# Editing a nanobody against a TOBE domain

The target is a TOBE domain-containing protein from Dehalobacterium formicoaceticum, possibly just one domain of it.

Target sequence: MGTGKAENVFDAEIISEGDAKFALANGVKISVSTELEGRVKVSIAPEDIILSGGTFISSARNMLKGVVTDLKIGDRSVQVLLDIGIPLVVLITRQSLQDMNIQKGNELYAVFKTMAVKVIKP

Starting nanobody: QVQLVESGGGPVEAGGSLRLSCAASGRSDGGFLIAWFRQAPGKEREFLSVLLWLDGDTSIADSVKGRFTMSRDPAKITVYLQMNGLKPEDTAVYYCAAVPLIRLRHVDEPSSYTDWGQGTQVTVSS

Co-folded model of the target and the binder:
């Protein structure tokens, strides 16, 4: 419960599959680029997340399906609360909200690059 | 709404190359996918490739991977399909299509796309 600034910070454990690394946060596998091992925190800025109706691109490493649980409409922007198995906040413009007709209960994909995920020590 | 116009089709000998263009106009907010499809005589439209306009990321269908590549020129608001090693079975009408990202359902389904160009004919002779 902050001052209105939203952020996405989760406890996770680093796992490796071949050359790729993932952060496992409450059962959700998030592609990351890190030299860290073991228990970590991961952070994804709400403005670095794109919403999509489906899956599509080959270079976007994370495409995680979720359900919209809430919308917090501000003066210039909208916070979309998306349950992907963990509670994710996505920041969009008011114009995007209108264009996309986003509503509570919608199923959407959160799309963000591996490089957008910060991996930090507890 | 995105207006789409294909060009660059025509006759080509087997083994040859063509570059198709799709000029886009209308909305330019970057929240659109643009895809290439083709339709051979008597067949359904086949997905070939897709590009996210925002950053130019692409994906290519397995059937043409290694021969076809997709790209964009943001200054001309144009996407391209570079086709190399053409075969007679590549003969088809080639279409570009667009959809707002939020309305995408299945990227390889023609029904997912809201805007379509008129198509350009590619004819590959043996």
């Amino acid at each position: 419960m902050g001052t209105g600034k939203a952020e996405n910070v989760f406890d996770a454990e680093i796992i490796s599959e071949g050359d790729a690394k993932f952060a496992l946060a409450n059962g959700v596998k998030i592609s990351v680029s890190t030299e860290l091992e073991g228990r970590v925190k991961v952070s994804i800025a709400p403005e670095d997340i794109i919403l999509s109706g489906g899956t599509f691109i080959s270079s976007a490493r994370n495409m995680l399906k979720g359900v919209v649980t809430d919308l917090k409409i501000g003066d210039r922007s909208v916070q979309v609360l998306l349950d992907i198995g963990i509670p994710l906040v996505v920041l969009i413009t008011r114009q995007s909200l209108q264009d996309m007709n986003i509503q509570k209960g919608n199923e959407l994909y959160a799309v963000f690059k591996t490089m957008a995920v910060k991996v930090i020590k507890p | 709404q995105v207006q789409l116009v294909e060009s660059g089709g025509g006759p080509v000998e087997a083994g040859g190359s063509l570059r198709l263009s799709c000029a886009a106009s209308g909305r330019s907010d970057g929240g659109f996918l643009i895809a290439w499809f083709r339709q051979a005589p008597g067949k359904e439209r086949e997905f070939l490739s897709v590009l996210l306009w925002l950053d130019g990321d692409t994906s290519i269908a397995d059937s043409v991977k290694g021969r076809f590549t997709m790209s964009r020129d943001p200054a001309k608001i144009t996407v391209y399909l570079q086709m190399n090693g053409l075969k007679p079975e590549d003969t088809a009408v080639y279409y570009c299509a667009a959809v707002p990202l939020i309305r995408l359902r299945h990227v390889d389904e023609p029904s997912s796309y809201t805007d379509w160009g008129q198509g350009t004919q590619v004819t590959v002779s043996s």

The site centers on the target's strand and loop from L51 to F56, with M100, I102, L108 and K113 nearby. Numbering runs sequentially along each chain, with no antibody scheme. Every structure and binding effect here is computed rather than measured. Each candidate is compared with the reference, the best design so far.

1. The edit is L to R at position 104, in CDR3, where leucine rests against target G54 and shares a backbone hydrogen bond with it. Incorporating it is predicted to reduce affinity sharply. No reliable pose emerges, but a long, charged side chain may be a poor match for this uncharged loop.

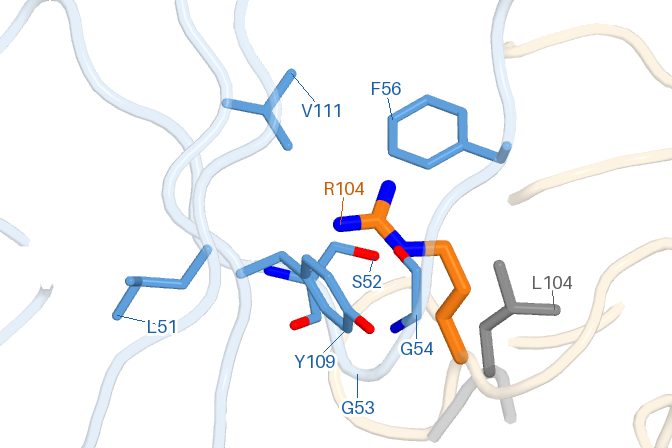
L to R at 104, overlaid on the earlier pose near target G54 and F56, with the old side chain gray, the new orange and target residues blue. The close-ups each come from a single predicted structure, whose polar contacts are dashed; the text follows the consensus of the predictions, so the two can differ.

2. Two CDR3 edits come together: L to M at position 101 and I to Q at 102. Binder L101 touches target S52, G53 and F56, while binder I102 sits among target L51, M100, I102 and L108. The variant's predicted grip loosens, and its pose is uncertain. A polar amide in that greasy patch is a plausible cause, though either edit could contribute.

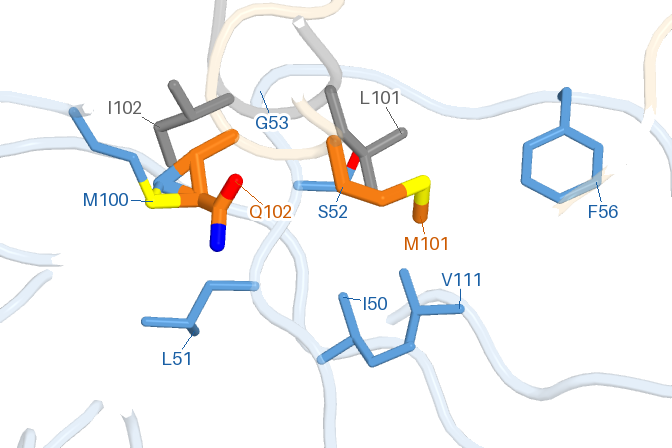
L to M at 101 and I to Q at 102, near target L51, F56 and M100.

3. Next is L to D at position 33, a CDR1 leucine lying against target F56. The edit makes predicted binding much weaker. The model cannot place the binder with confidence, but burying a carboxylate against an aromatic ring would probably be costly.

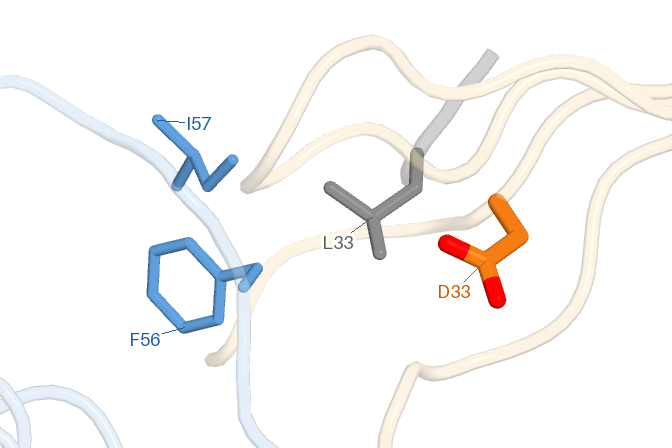
L to D at 33, beside target F56 and I57.

4. This candidate pairs L to W at position 33, beside target F56, with I to A at 102, in the hydrophobic patch. This form is predicted to grip the target far less tightly, with no dependable pose. Tryptophan may crowd one spot while alanine underfills the other.

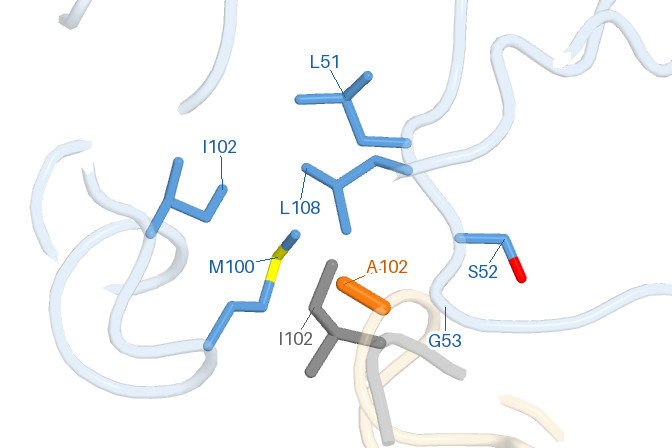
I to A at 102, near target L51, M100, I102 and L108.

5. V to A at position 50, which has no steady target contact, accompanies L to N at 104, next to target G54. Given these edits, predicted binding drops. The pose is unresolved, so losing leucine's nonpolar surface is only a possible explanation.

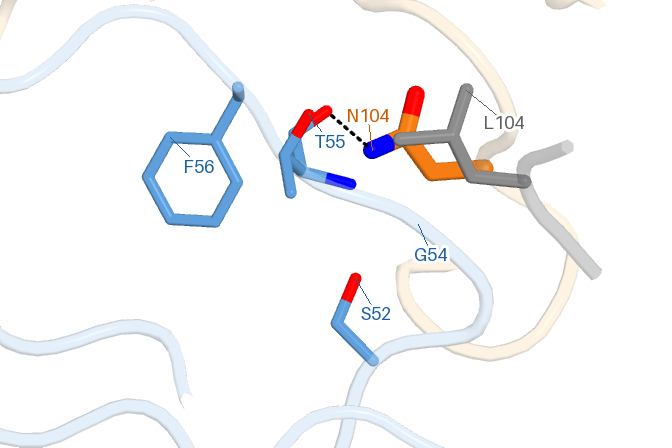
L to N at 104, near target G54, T55 and F56.

6. The edit is S to D at position 59, a CDR2 serine without a lasting contact. In the model, it neither helps nor hurts binding appreciably. Binder D59 meets target I57, and binder D29 reaches target S96, but these touches seem to add little. The starting design remains the reference.

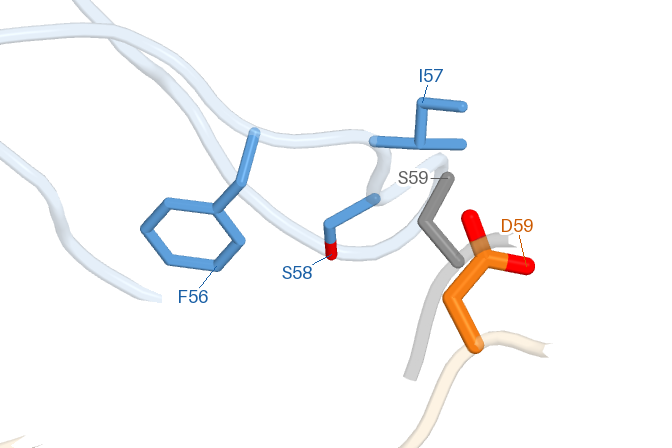
S to D at 59, beside target F56, I57 and S58.

7. Here the edit is G to R at position 31, a CDR1 glycine with no steady hold on the target. Incorporating it is predicted to boost affinity. The arginine lies against target I50, probably supplying contact surface that glycine lacks. This candidate becomes the reference.

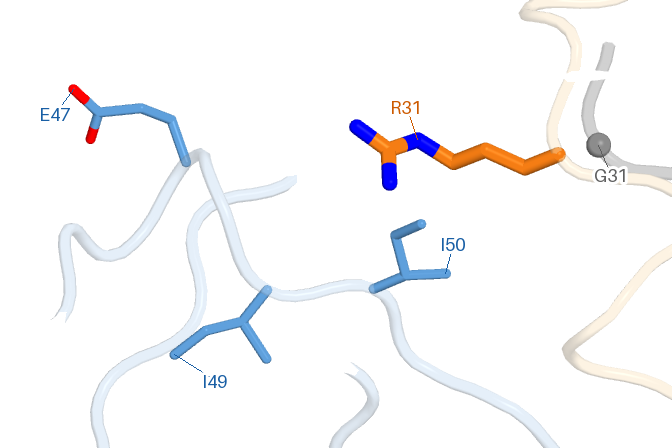
G to R at 31, near target E47, I49 and I50.

8. L to A at position 52, against target F56, comes with I to Y at 102, in the hydrophobic patch. The computed grip neither tightens nor loosens much. Binder A52 still reaches F56, while the tyrosine trades target L51, I102 and L108 for D99, hydrogen bonding to its backbone and keeping M100. CDR2 also exchanges salt bridges to target R61 for new hydrogen bonds. Gains and losses may cancel, and neither edit is kept.

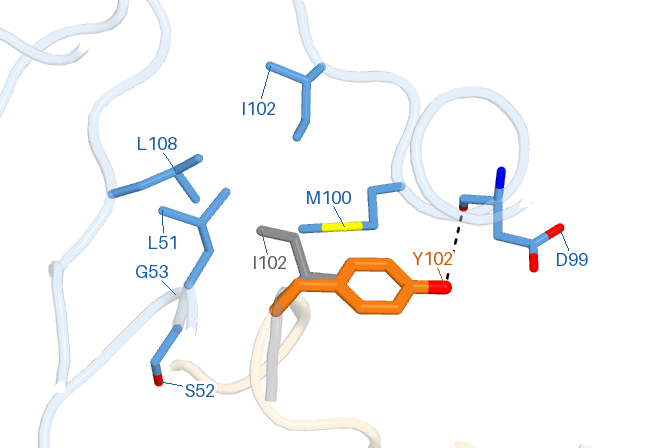
I to Y at 102, near target L51, D99 and M100.

9. The edits are D to E at position 57 and L to F at 104. The aspartate bonds with target S58 and R61, and the leucine touches target G54 and F56. Together they make predicted binding weaker. Both replacements keep those partners, and phenylalanine adds target T55, but binder L101 loses target F56 and binder S59 loses target I57. The extra bulk may displace neighbors.

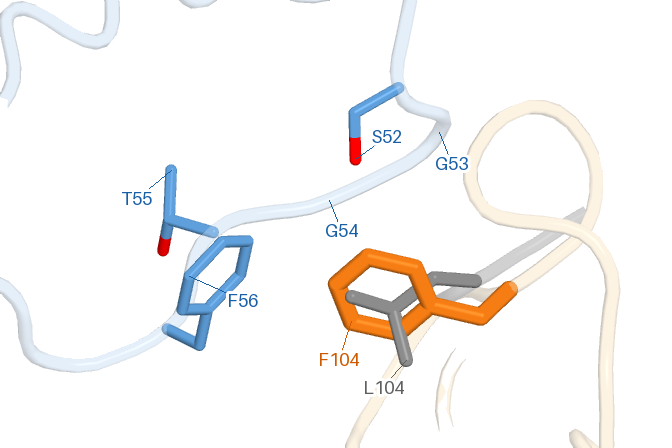
L to F at 104, beside target G54, T55 and F56.

10. This candidate changes D to Y at position 55 and S to Q at 59. The aspartate forms salt bridges with target R61 and K113, and the serine touches target I57. This form is predicted to grip far more tightly. Binder Y55 lies against target I50, A60 and K113, Q59 keeps target I57, and binder D57 leaves R61 to hydrogen bond with target S59. Broad ring contact may be worth more than exposed salt bridges, though the edits are not tested separately. Both enter the reference.

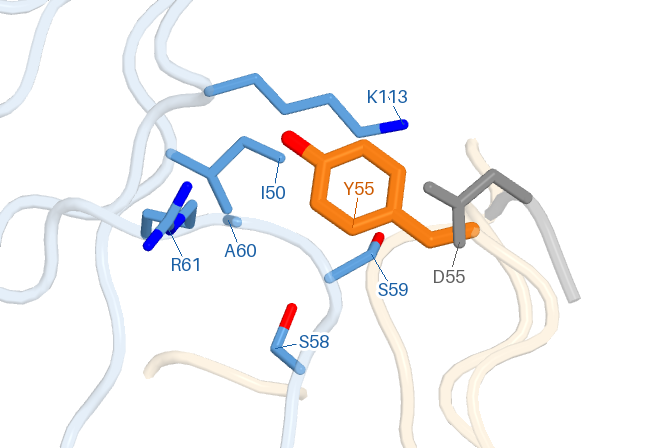
D to Y at 55, among target I50, A60, R61 and K113.

11. L to S at position 52, on target F56, joins L to I at 104, on target G54 and F56. Given this pair, predicted binding drops steeply. Both residues still touch F56, but position 104 loses its backbone hydrogen bond to G54, and binder P100 and R103 leave target D99. Isoleucine's branching near the backbone may disturb the loop, and serine offers F56 less nonpolar cover.

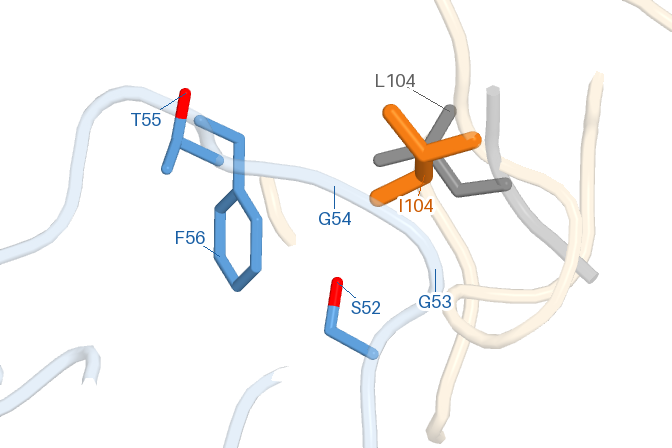
L to I at 104, beside target G54 and F56.

12. The edit is L to S at position 101, where leucine touches target I50, S52 and F56 and bonds to the G53 backbone. In the model, it hurts binding. Serine keeps the G53 bond and adds hydrogen bonds with target L51 and S52, but gives up I50 and F56. In this setting, the polar gains apparently fall short of the lost packing.

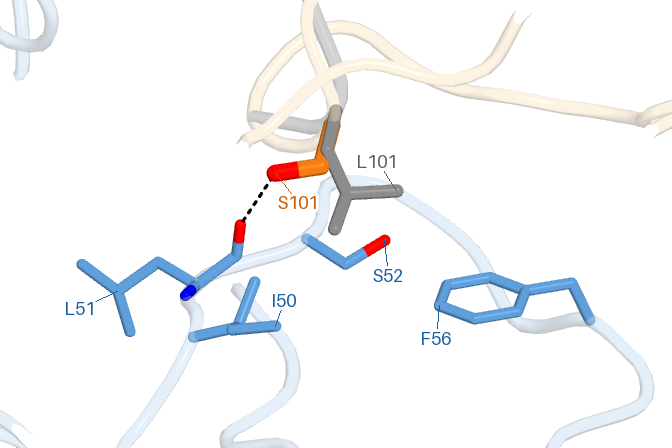
L to S at 101, near target I50, L51, S52 and F56.

13. I to Q at position 102, in the hydrophobic patch, is combined with L to M at 104, against target G54 and F56. Incorporating both is predicted to reduce affinity greatly. Methionine keeps leucine's partners, but glutamine loses target L108, and binder P100 and R103 slip off target D99. As in candidate 2, an amide among nonpolar residues is a suspect, without being isolated.

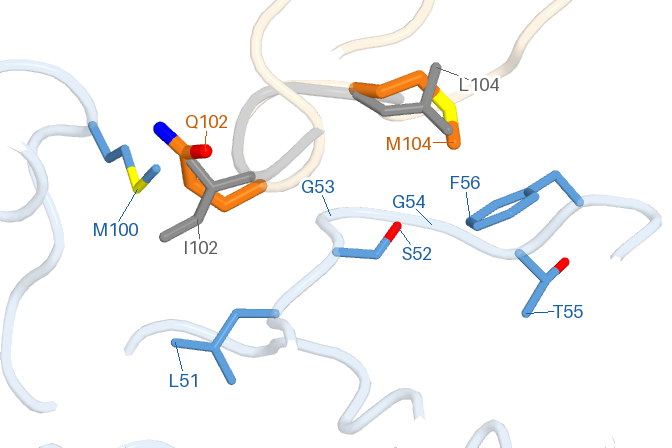
I to Q at 102 and L to M at 104, near target L51, G54, F56 and M100.

14. Q to F at position 59, against target I57, comes with L to S at 101, against target I50, S52 and F56. The predicted grip loosens markedly. Serine bonds as in candidate 12 and phenylalanine keeps I57, but binder R27 loses its salt bridge to target D99 and binder D57 loses some hold on target S58 and S59. The loss is larger than with serine alone, suggesting that the ring unsettles CDR2.

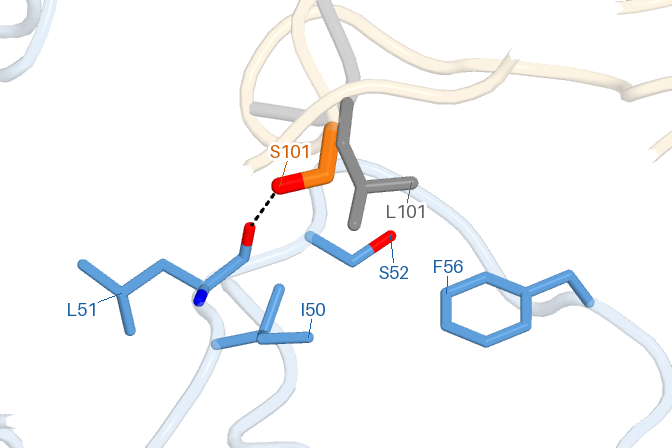
L to S at 101, beside target I50, L51, S52 and F56.

15. The edits are R to E at position 27, which pairs with target D99, and L to T at 101, on target I50, S52 and F56. They make predicted binding essentially no different. The salt bridge disappears, while threonine hydrogen bonds with target L51 and S52 and still touches I50, though not F56. Combining a hydroxyl with a methyl group may offset the losses. The reference stands.

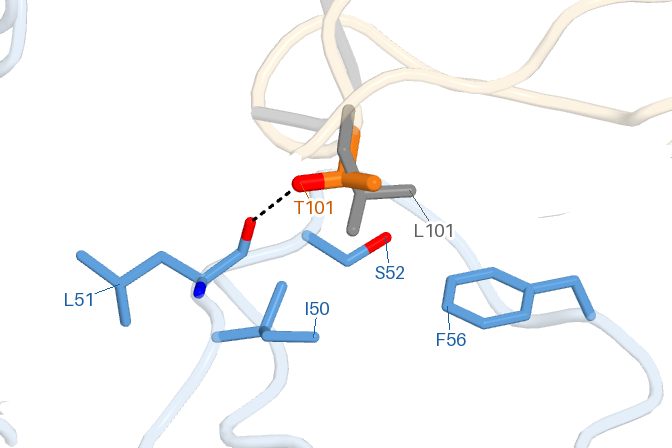
L to T at 101, near target I50, L51, S52 and F56.

16. Next is Y to R at position 55, where the ring meets target I50, A60 and K113. This form is predicted to grip less tightly. Arginine keeps only K113, placing like charges close together. Repulsion and lost packing probably both matter.

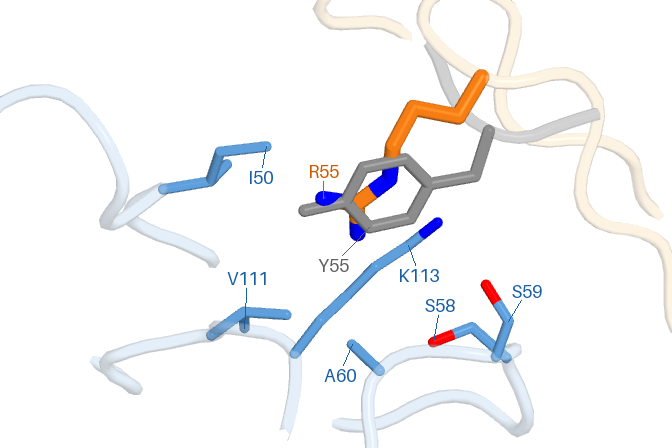
Y to R at 55, near target I50, A60 and K113.

17. T to A at position 58, which has no steady target contact, accompanies L to S at 101, on target I50, S52 and F56. Given these edits, predicted binding rises. Serine hydrogen bonds along target L51 to G53, binder L33 and V107 meet F56, and binder R31 bonds to the target's E47 backbone. Since serine alone fares worse, alanine appears to make the difference. It gains no contact itself, so its effect is presumably indirect. Both edits enter the reference.

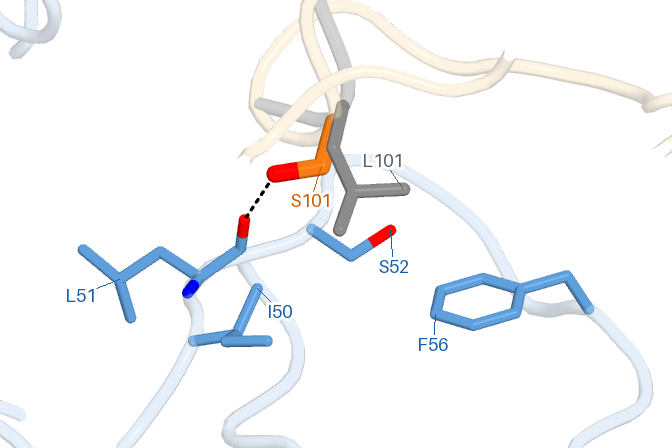
L to S at 101, alongside target I50, L51, S52 and F56.

18. I to M at position 102, in the hydrophobic patch, comes with R to K at 105, which only grazes target G54 and T55. In the model, the pair leaves binding about level. Methionine keeps target L51 and M100 and reaches I92 and S96, but loses target I102, L108 and the G53 backbone bond. Lysine is just as peripheral as arginine. This looks like an even trade, and neither edit is kept.

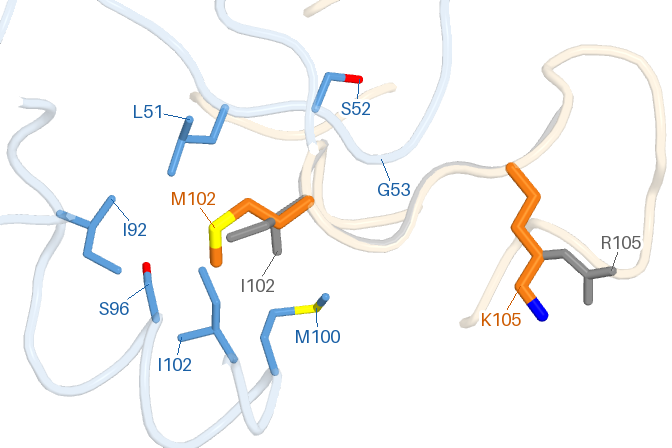
I to M at 102 and R to K at 105, near target L51, I92, S96 and M100.

The best design overall is candidate 17, with a confidently modelled interface and far better predicted binding than the start. It carries G to R at 31, D to Y at 55, T to A at 58, S to Q at 59 and L to S at 101.

Final sequence: QVQLVESGGGPVEAGGSLRLSCAASGRSDGRFLIAWFRQAPGKEREFLSVLLWLYGDAQIADSVKGRFTMSRDPAKITVYLQMNGLKPEDTAVYYCAAVPSIRLRHVDEPSSYTDWGQGTQVTVSS

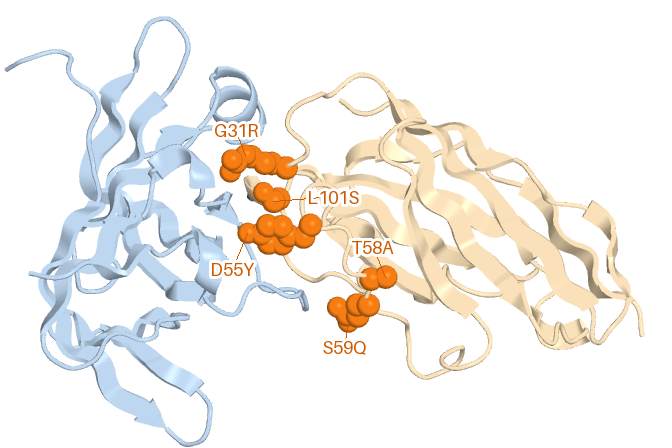
The final complex, with the target pale blue, the binder pale orange and side chains that differ from the start as orange spheres.

For this target, the predictions favor a CDR3 that hydrogen bonds along L51 to G54. Binder position 102 suits a sizable, largely nonpolar side chain, with isoleucine retained and methionine or tyrosine tolerated in paired edits. Leucine is preferred at 104, and binder L33, L52 and V107 help it cover target F56. Serine at 101 is favored only alongside alanine at 58.

Around that core, the predictions favor arginine at binder position 31, reaching the target's E47 and I49 backbone, and tyrosine at 55 against target I50, A60 and K113. Binder D57 and Q59 hold the target's I57 to S59 loop. The changes to avoid are aspartate at 33, arginine at 55 or 104 and, less certainly because they come with other edits, glutamine or alanine at 102 and phenylalanine at 59.